# A nanobody against the divalent-cation tolerance protein CutA

Target, bacterial CutA: MILVATTTPDRATADAIAAALVEQRLAACVQISGPITSVYRWEGAVETGQEWLCTAKTTAERWLEVERLVTELHPYETPELIATPITHASPVYAEWLREQVAESAGRSR

Starting nanobody, numbered sequentially rather than by an antibody scheme: QVQLVESGGGLVQAGGSLRLSCVVSGSISLNYWFGWYRQAPGKQRELVAAIAKNGYPFYVDSVKGRFTISKDNAKKTVYLQMNSLKPEDTADYFCNLYRGHPPHGQVWGQGTQVTVSS

Backbone model:
Amino acid sequence: MILVATTTPDRATADAIAAALVEQRLAACVQISGPITSVYRWEGAVETGQEWLCTAKTTAERWLEVERLVTELHPYETPELIATPITHASPVYAEWLREQVAESAGRSR
Amino acid sequence: QVQLVESGGGLVQAGGSLRLSCVVSGSISLNYWFGWYRQAPGKQRELVAAIAKNGYPFYVDSVKGRFTISKDNAKKTVYLQMNSLKPEDTADYFCNLYRGHPPHGQVWGQGTQVTVSS
């Protein structure tokens, strides 16, 4: 299982990406946090900006589809799109998560 | 260089319709995400509709079912069809795209004014 993170310039964009991921059964759930402050260097200057963070819970088997969908929907040319492993999860939650993104179940519905 | 020029705003009665156009100039394809934003007096600019790189549209709840975003690659134009207009839709409307990594590289048009009278 993996946690996938991306950041967006507007809350509405975060909502759209989150909805698309859940509706297409590519993520079991997505939390939206924000506004957050982002700090990074761009073209020789340190920039500060406001963004919204999406954190999606899914399986490693879904990664390529998640990456493709988020890249296609994302306003940025080079969006932050990263995954971290979920090393531990409660058994009931882990079972529910896998059921939400199961390919055969998603294709049936 | 990429430039965006909006048009199609005006005064309209509540319940009426308008179609906004955003003409994209420069040597650029429409393989970008495009957003329509609006800004009412004294308020912050907010996204109302967008069209993704692959052509998928999305809308905020307040305009869903009333507004339709589309693009025409041959005319290098992005459209916002606004139906069933309400006084709350009164704002300056801007189209936008992003070049590069955020929050840098935003390209904005000059905007077009929409006024909806009750």
């Amino acid at each position: 299982m993996i946690l996938v993170a991306t950041t967006t310039p507007d809350r509405a964009t975060a909502d759209a990406i989150a909805a698309a991921l859940v509706e297409q059964r590519l993520a079991a759930c997505v939390q939206i946090s924000g506004p957050i402050t982002s700090v990074y260097r761009w073209e020789g200057a340190v920039e500060t900006g406001q963004e919204w963070l999406c954190t999606a819970k899914t399986t490693a088997e879904r990664w390529l589809e998640v990456e493709r969908l988020v890249t296609e929907l994302h306003p940025y040319e080079t969006p932050e799109l990263i995954a971290t492993p979920i090393t531990h999860a409660s058994p009931v939650y882990a079972e529910w998560l896998r059921e939400q993104v199961a390919e055969s179940a998603g294709r049936s519905r | 260089q990429v430039q965006l020029v909006e048009s199609g705003g005006g005064l309209v009665q509540a319940g009426g319709s308008l179609r906004l156009s955003c003409v994209v100039s420069g040597s650029i394809s429409l393989n970008y995400w495009f957003g329509w934003y609006r800004q009412a007096p004294g308020k912050q600019r907010e996204l109302v509709a967008a069209i993704a790189k692959n052509g998928y549209p999305f809308y905020v709840d307040s305009v869903k079912g009333r507004f339709t975003i589309s693009k025409d690659n041959a005319k290098k134009t992005v459209y916002l069809q606004m139906n069933s207009l309400k006084p709350e839709d009164t704002a300056d409307y801007f189209c936008n795209l992003y070049r590069g990594h955020p929050p840098h590289g935003q390209v904005w048009g000059q905007g077009t004014q929409v006024t909806v009278s009750s």

Every structure and outcome here reflects a computational prediction, not a laboratory measurement.

## 1. p.Tyr98Ser

Engineered into the starting template, p.Tyr98Ser loosened predicted binding. In the binder's CDR3, Tyr98 had rested against target Pro9, Pro75 and Tyr76, whereas serine reached only Pro75. Binder Tyr32 also lost its hydrogen bond to target Glu77. A new bond from binder His104 to target Glu47 apparently did not make up for these losses.

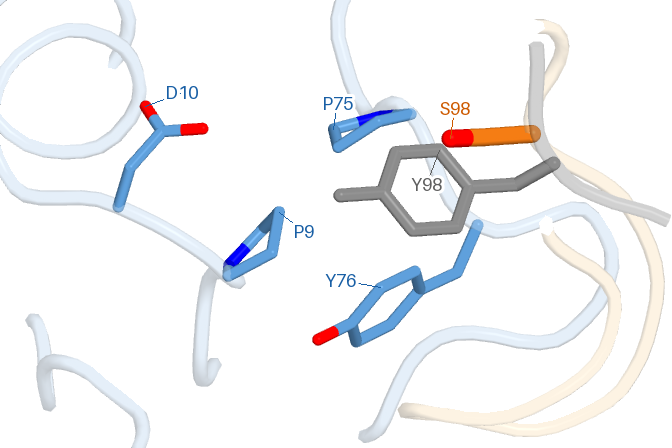
Position 98 is shown with the old tyrosine in gray, the new serine in orange, and target Pro9, Asp10, Pro75 and Tyr76 in blue. These views use one predicted model apiece and draw its polar contacts as dashes; the discussion ignores those that don't recur across predictions.

## 2. p.Trp33Tyr

The p.Trp33Tyr mutation was expected to weaken binding. Trp33, in CDR1, had lain against target His74 and Pro75. The tyrosine could not be placed reliably, so the idea that its smaller ring covered this patch less well remained tentative.

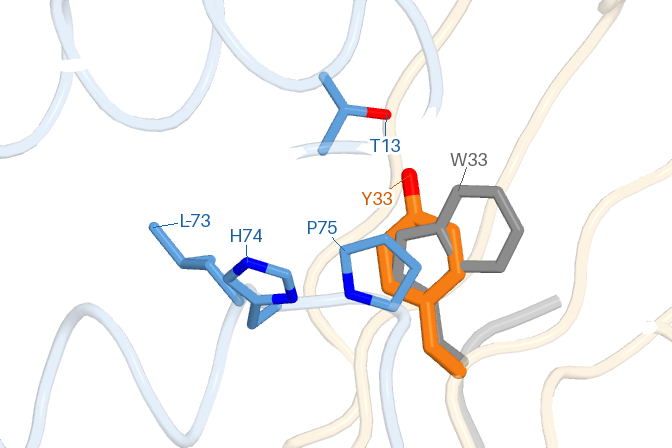
The p.Trp33Tyr mutation is shown with target Thr13, Leu73, His74 and Pro75.

## 3. p.Pro102Gly

Relative to the template, p.Pro102Gly made the modelled interaction stronger. The CDR3 proline had leaned on target Tyr76, while glycine only grazed Tyr40 and Tyr76. The gains came from its neighbors: binder Gly100 formed main-chain hydrogen bonds with target Glu77 and Thr78, and binder Pro103 reached target Glu51. Removing the proline's constraint probably let the loop settle against the target backbone. This variant became the template.

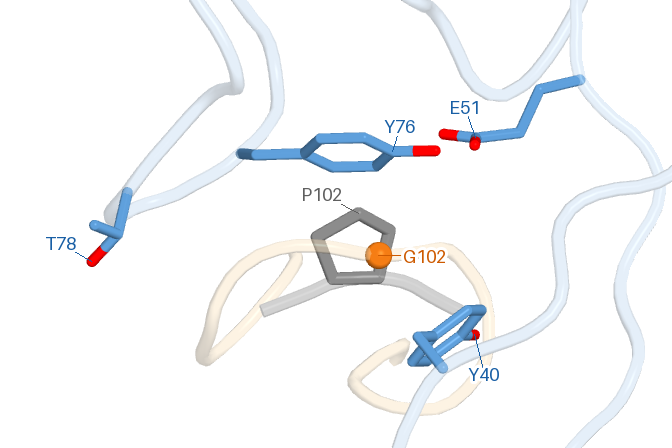
The p.Pro102Gly mutation is shown with target Tyr40, Glu51, Tyr76 and Thr78.

## 4. p.Tyr98Asn

Introducing p.Tyr98Asn left the predicted affinity about the same. Asparagine gave up target Pro9 and Pro75 but stayed against Tyr76 and gained a main-chain hydrogen bond with Glu77. Binder Trp33 added a bond to the backbone of target Leu73, while binder Gly100 lost one to Glu77. The gains may have balanced the losses, and the template kept Tyr98.

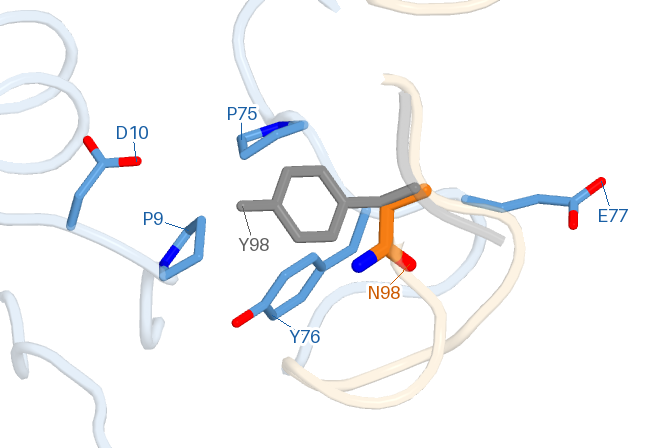
The p.Tyr98Asn mutation is shown with target Pro9, Asp10, Pro75, Tyr76 and Glu77.

## 5. p.Phe58Arg and p.Tyr98Leu

Applied together, p.Phe58Arg and p.Tyr98Leu yielded a much looser binder in the model. Phe58, in CDR2, had covered Ala16 on a target helix, a nonpolar spot poorly suited to a charge, and arginine found no lasting partner. Leu98 retained target Pro75 and Tyr76 but missed Pro9. The hydrogen bond from binder Tyr37 to target Asp10 also disappeared. Neither mutation could be blamed individually.

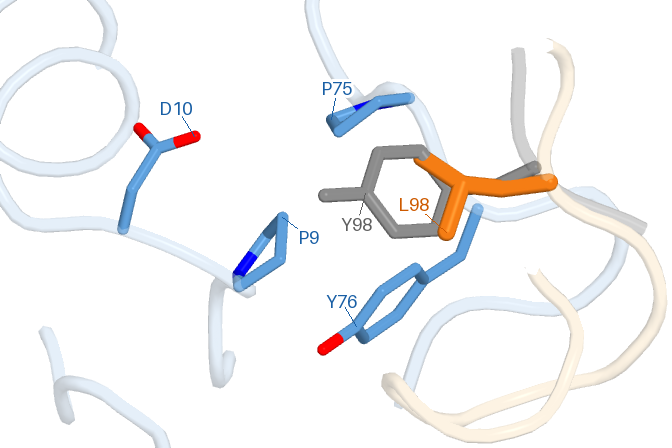
The p.Tyr98Leu mutation is shown with target Pro9, Asp10, Pro75 and Tyr76.

## 6. p.His101Phe and p.His104Ala

Under p.His101Phe and p.His104Ala, both in CDR3, computed affinity moved upward. Phe101 kept the histidine's contact with target Thr78 and exchanged Tyr40 for Trp42. Ala104 still nestled against target Tyr40, Trp42 and Glu47. It lost the histidine's side-chain hydrogen bond to Tyr40, but its backbone now bonded to Trp42 as well as Tyr40.

Less polar side chains may have suited this aromatic surface, though the credit could not be divided. Both mutations entered the template.

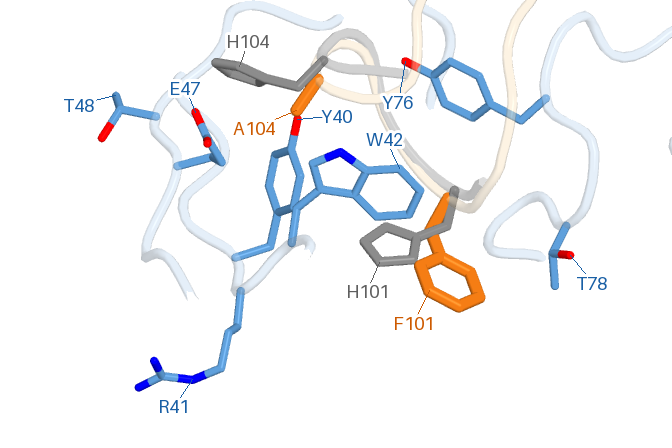
The p.His101Phe and p.His104Ala mutations are shown with target residues including Tyr40, Trp42, Glu47 and Thr78.

## 7. p.Gly100Pro and p.Gly102Ser

Engineered into the template, p.Gly100Pro and p.Gly102Ser greatly loosened predicted binding. Pro100 touched target Trp42 and kept a main-chain bond with Glu77, but lost the one with Thr78. Ser102 lay against target Tyr40, to which binder Ala104 no longer bonded. Proline restricts the backbone and has no amide hydrogen to donate, making it a plausible cause, although the pair did not isolate it.

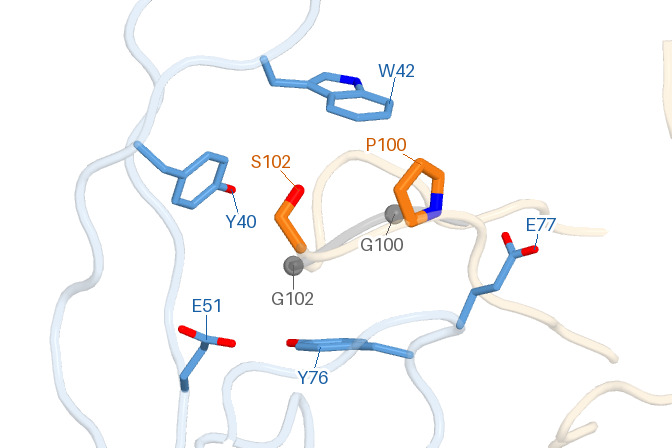
The p.Gly100Pro and p.Gly102Ser mutations are shown with target Tyr40, Trp42, Glu51, Tyr76 and Glu77.

## 8. p.Tyr56Arg

The p.Tyr56Arg mutation was expected to leave binding essentially as it was. The CDR2 tyrosine had only brushed target Leu73. Arginine made fuller contact there but formed no salt bridge or hydrogen bond, suggesting a peripheral position. The template kept Tyr56.

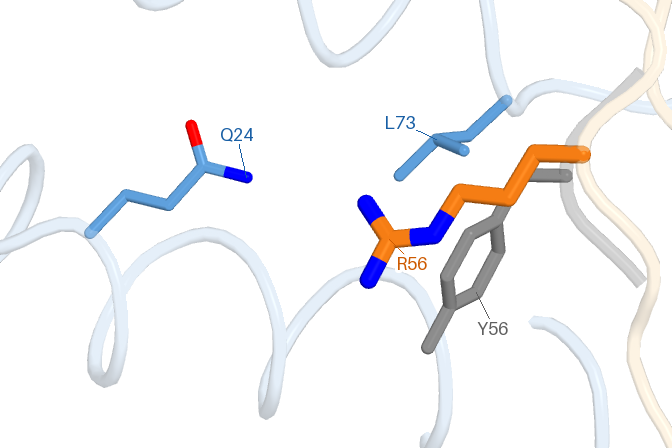
The p.Tyr56Arg mutation is shown with target Gln24 and Leu73.

## 9. p.Trp33Tyr and p.Tyr98Leu

Relative to the template, p.Trp33Tyr with p.Tyr98Leu made the modelled interaction far weaker. Trp33 had spanned target Thr13, His74 and Pro75; tyrosine hydrogen-bonded to Thr13 and kept Pro75 but lost His74. Leu98 again fell short of target Pro9. Shrinking both side chains around target Pro75 probably thinned the packing there, consistent with the earlier result for p.Trp33Tyr alone.

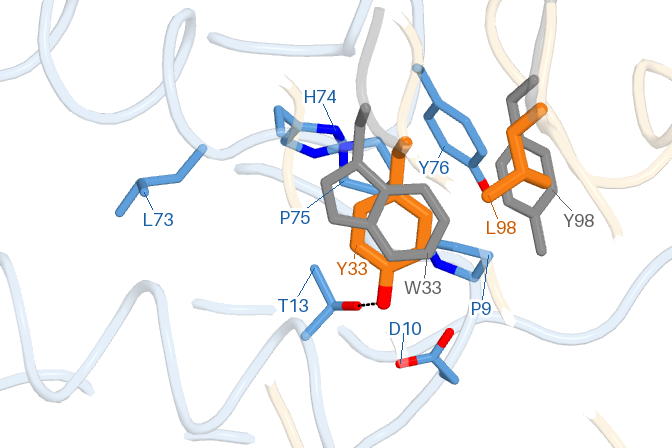
The p.Trp33Tyr and p.Tyr98Leu mutations are shown with target residues including Pro9, Thr13, His74, Pro75 and Tyr76.

## 10. p.Gly102Trp

Introducing p.Gly102Trp left the predicted affinity roughly unchanged. Where glycine had skimmed the surface, the indole lay against target Tyr40. Binder Pro103 gained target Tyr76, but binder Phe101 lost Trp42. The position evidently had room for bulk without profiting from it, and Gly102 stayed.

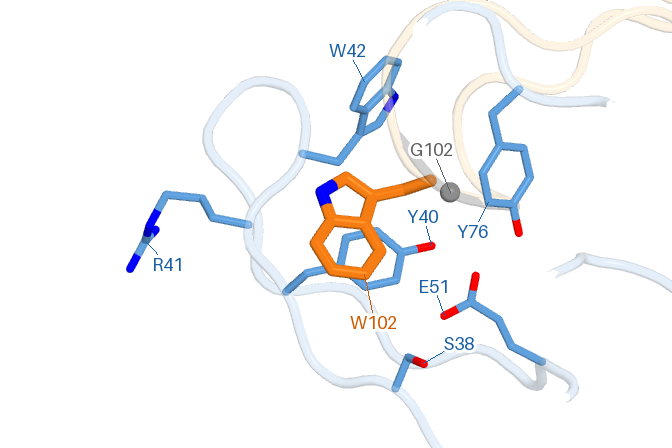
The p.Gly102Trp mutation is shown with target residues including Tyr40, Trp42, Glu51 and Tyr76.

## 11. p.Gly100Ile

Applied alone, p.Gly100Ile yielded a much looser binder in the model. Like proline before it, isoleucine met target Trp42 and kept a main-chain bond with Glu77 while losing that with Thr78. Binder Phe101 also parted from Thr78. Glycine's small size and conformational freedom seemed necessary for the loop to approach this stretch of backbone.

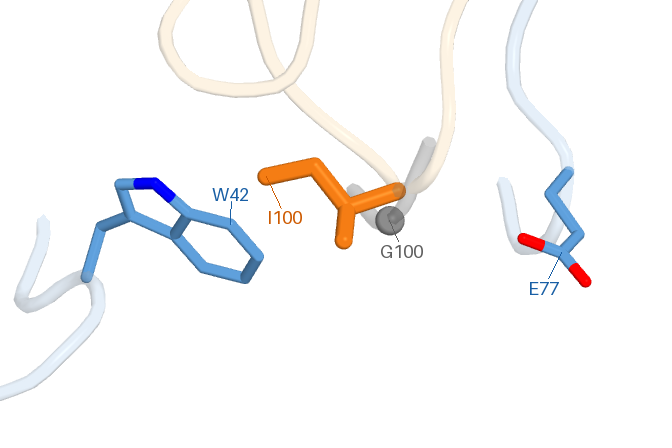
The p.Gly100Ile mutation is shown with target Trp42 and Glu77.

## 12. p.Gly102Lys

Under p.Gly102Lys, computed affinity hardly moved. Unlike glycine, lysine formed salt bridges with target Glu51 and Glu80, hydrogen-bonded to Thr7 and rested on Tyr40. Binder Ala104, however, lost its backbone bond to target Trp42. That loss, and the cost of desolvating and ordering a flexible charged side chain, may have cancelled the gains. The template was retained.

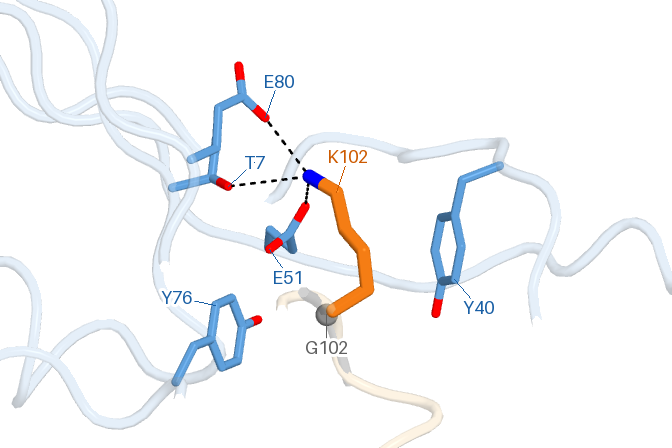
The p.Gly102Lys mutation is shown with target Thr7, Tyr40, Glu51, Tyr76 and Glu80.

## 13. p.Tyr98His

Engineered into the template, p.Tyr98His loosened predicted binding. Histidine touched target Pro9, Pro75 and Tyr76 just as tyrosine had, so the contacts did not explain the decline.

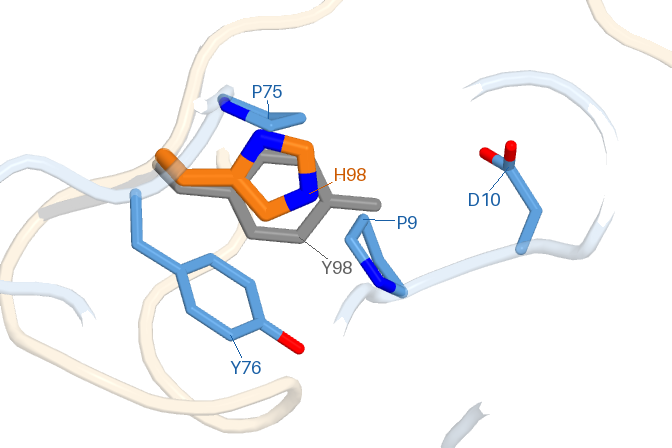
The p.Tyr98His mutation is shown with target Pro9, Asp10, Pro75 and Tyr76.

## 14. p.Tyr98Lys

The p.Tyr98Lys mutation was expected to weaken binding. Lysine also reached target Pro9, Pro75 and Tyr76, but its charge found no partner. Although CDR3 gained contacts elsewhere, binder Trp33 lost target His74, binder Ala52 lost Leu73, and binder Lys53 lost its bond to the Thr71 backbone. The cost may have lain partly in this disturbance of CDR1 and CDR2.

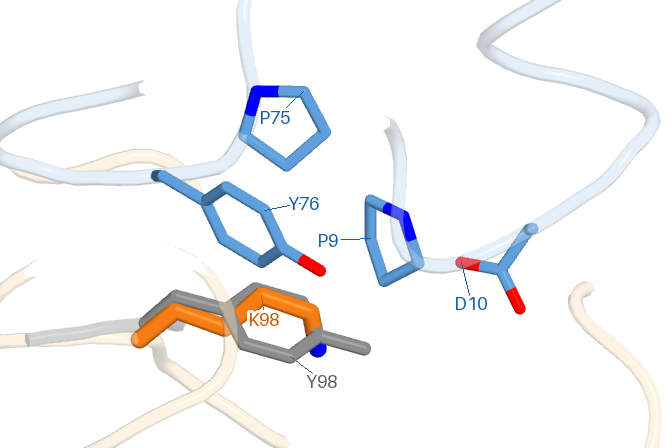
The p.Tyr98Lys mutation is shown with target Pro9, Asp10, Pro75 and Tyr76.

## 15. p.Arg99Leu

Relative to the template, p.Arg99Leu made the modelled interaction neither clearly stronger nor weaker. The CDR3 arginine had made only glancing contact with target Trp42, Glu43 and Glu77, and leucine was similarly remote from Trp42 and Glu77. The charge appeared to contribute little in this template, which kept Arg99.

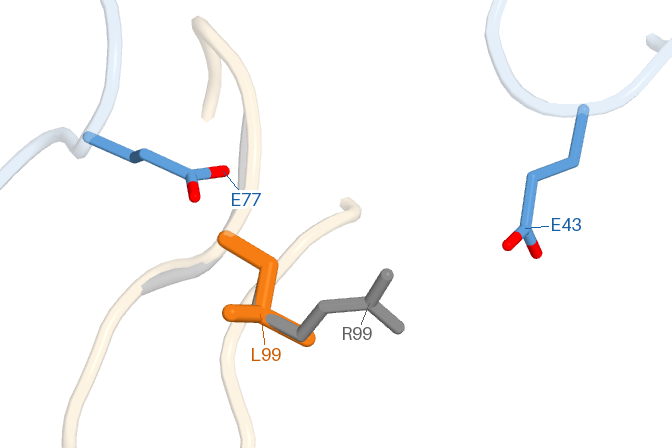
The p.Arg99Leu mutation is shown with target Glu43 and Glu77.

## 16. p.Pro103Phe

Introducing p.Pro103Phe increased the predicted affinity. The CDR3 proline had touched target Tyr40 and Glu51. Phenylalanine kept both, extended over Ser38, Glu47, Thr48, Gly49 and Tyr76, and added a hydrogen bond from its backbone to Tyr40. Its ring probably filled a surface on the target's strands that proline had left uncovered.

Main-chain pairing with target Glu77 shifted from binder Gly100 to Tyr98, and binder Phe101 lost target Trp42. This variant became the template.

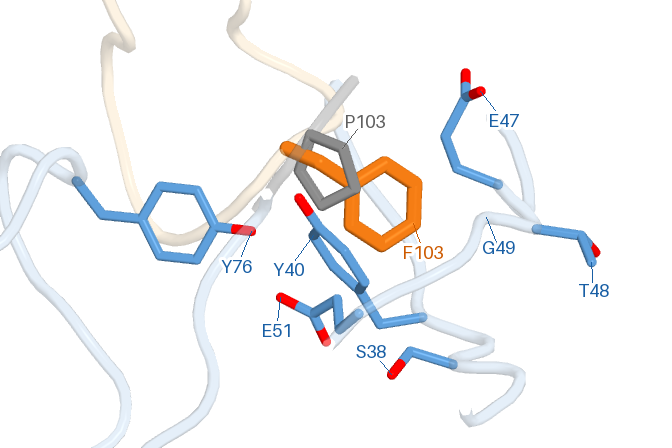
The p.Pro103Phe mutation is shown with target Ser38, Tyr40, Glu47, Thr48, Gly49, Glu51 and Tyr76.

## 17. p.Arg99Tyr and p.Phe103Ser

Applied together, p.Arg99Tyr and p.Phe103Ser yielded a far looser binder in the model. Tyr99 lay against target Trp42 and Glu77 but gave up the salt bridge that Arg99 now made with Glu43. Ser103 kept the backbone bond to target Tyr40, yet its packing shrank to Tyr76 alone. Given the earlier tolerance at position 99, the missing phenyl ring was the likelier cause, though it was not isolated.

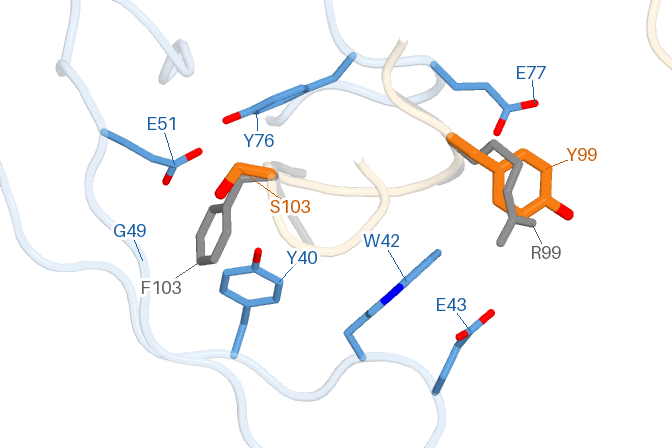
The p.Arg99Tyr and p.Phe103Ser mutations are shown with target residues including Tyr40, Trp42, Glu43, Tyr76 and Glu77.

## 18. p.Tyr98Ile

Under p.Tyr98Ile, computed affinity moved downward. Isoleucine preserved the contacts with target Pro9, Pro75 and Tyr76 and the main-chain bond with Glu77. However, binder Tyr32 lost its hydrogen bond to Glu77, and binder Tyr37 and Phe58 lost their packing against target Asp10 and Ala12, respectively. The branched side chain may have altered how the wider binding face was seated. Tyr98 was retained.

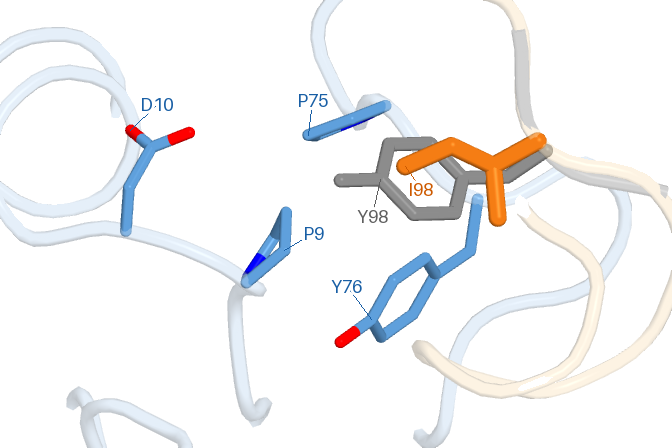
The p.Tyr98Ile mutation is shown with target Pro9, Asp10, Pro75 and Tyr76.

## The final design and what CutA favored

The best design was variant 16, carrying p.His101Phe, p.Pro102Gly, p.Pro103Phe and p.His104Ala. It was predicted to bind far better than the starting nanobody, with a confidently modelled interface.

Final sequence: QVQLVESGGGLVQAGGSLRLSCVVSGSISLNYWFGWYRQAPGKQRELVAAIAKNGYPFYVDSVKGRFTISKDNAKKTVYLQMNSLKPEDTADYFCNLYRGFGFAGQVWGQGTQVTVSS

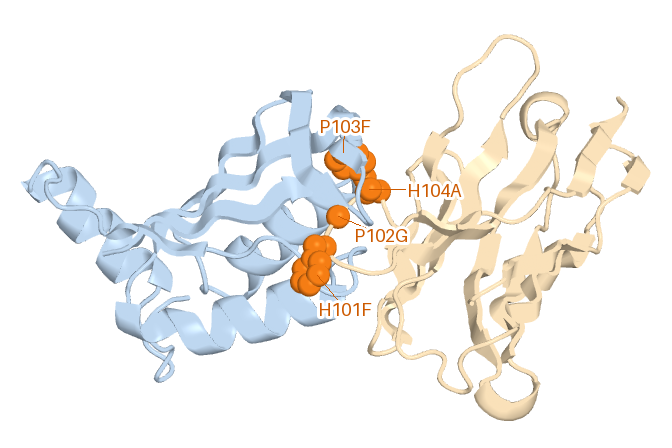
The final complex is shown with CutA in pale blue, the nanobody in pale orange, and the side chains that differ from the start as orange spheres.

Around the target's Pro75 loop, the predictions favored keeping the binder's large aromatics, Trp33 and Tyr98. Only asparagine matched tyrosine at position 98, and reaching the same target residues was not enough for other replacements. Supporting contacts, none tested alone, joined binder Tyr32 to target Glu77, Tyr37 to Asp10, Lys53 to the backbone around Glu72, and Phe58 to Ala12 and Ala16.

In CDR3, the predictions favored glycine at 100 for backbone pairing with target Thr78, and a broad hydrophobic ring at 103 over the strands around target Tyr40. Phenylalanine at 101 and alanine at 104 were favored as a pair. Position 102 accepted glycine, tryptophan or lysine, and positions 56 and 99 each tolerated a substitution with little effect.

The predictions argued against proline at 102 or 103, bulk at 100, and smaller residues at 33 and, in most cases, 98. Added salt bridges brought no net gain where tried. The modelled interface rewarded close aromatic packing and a CDR3 free to hydrogen-bond through its backbone.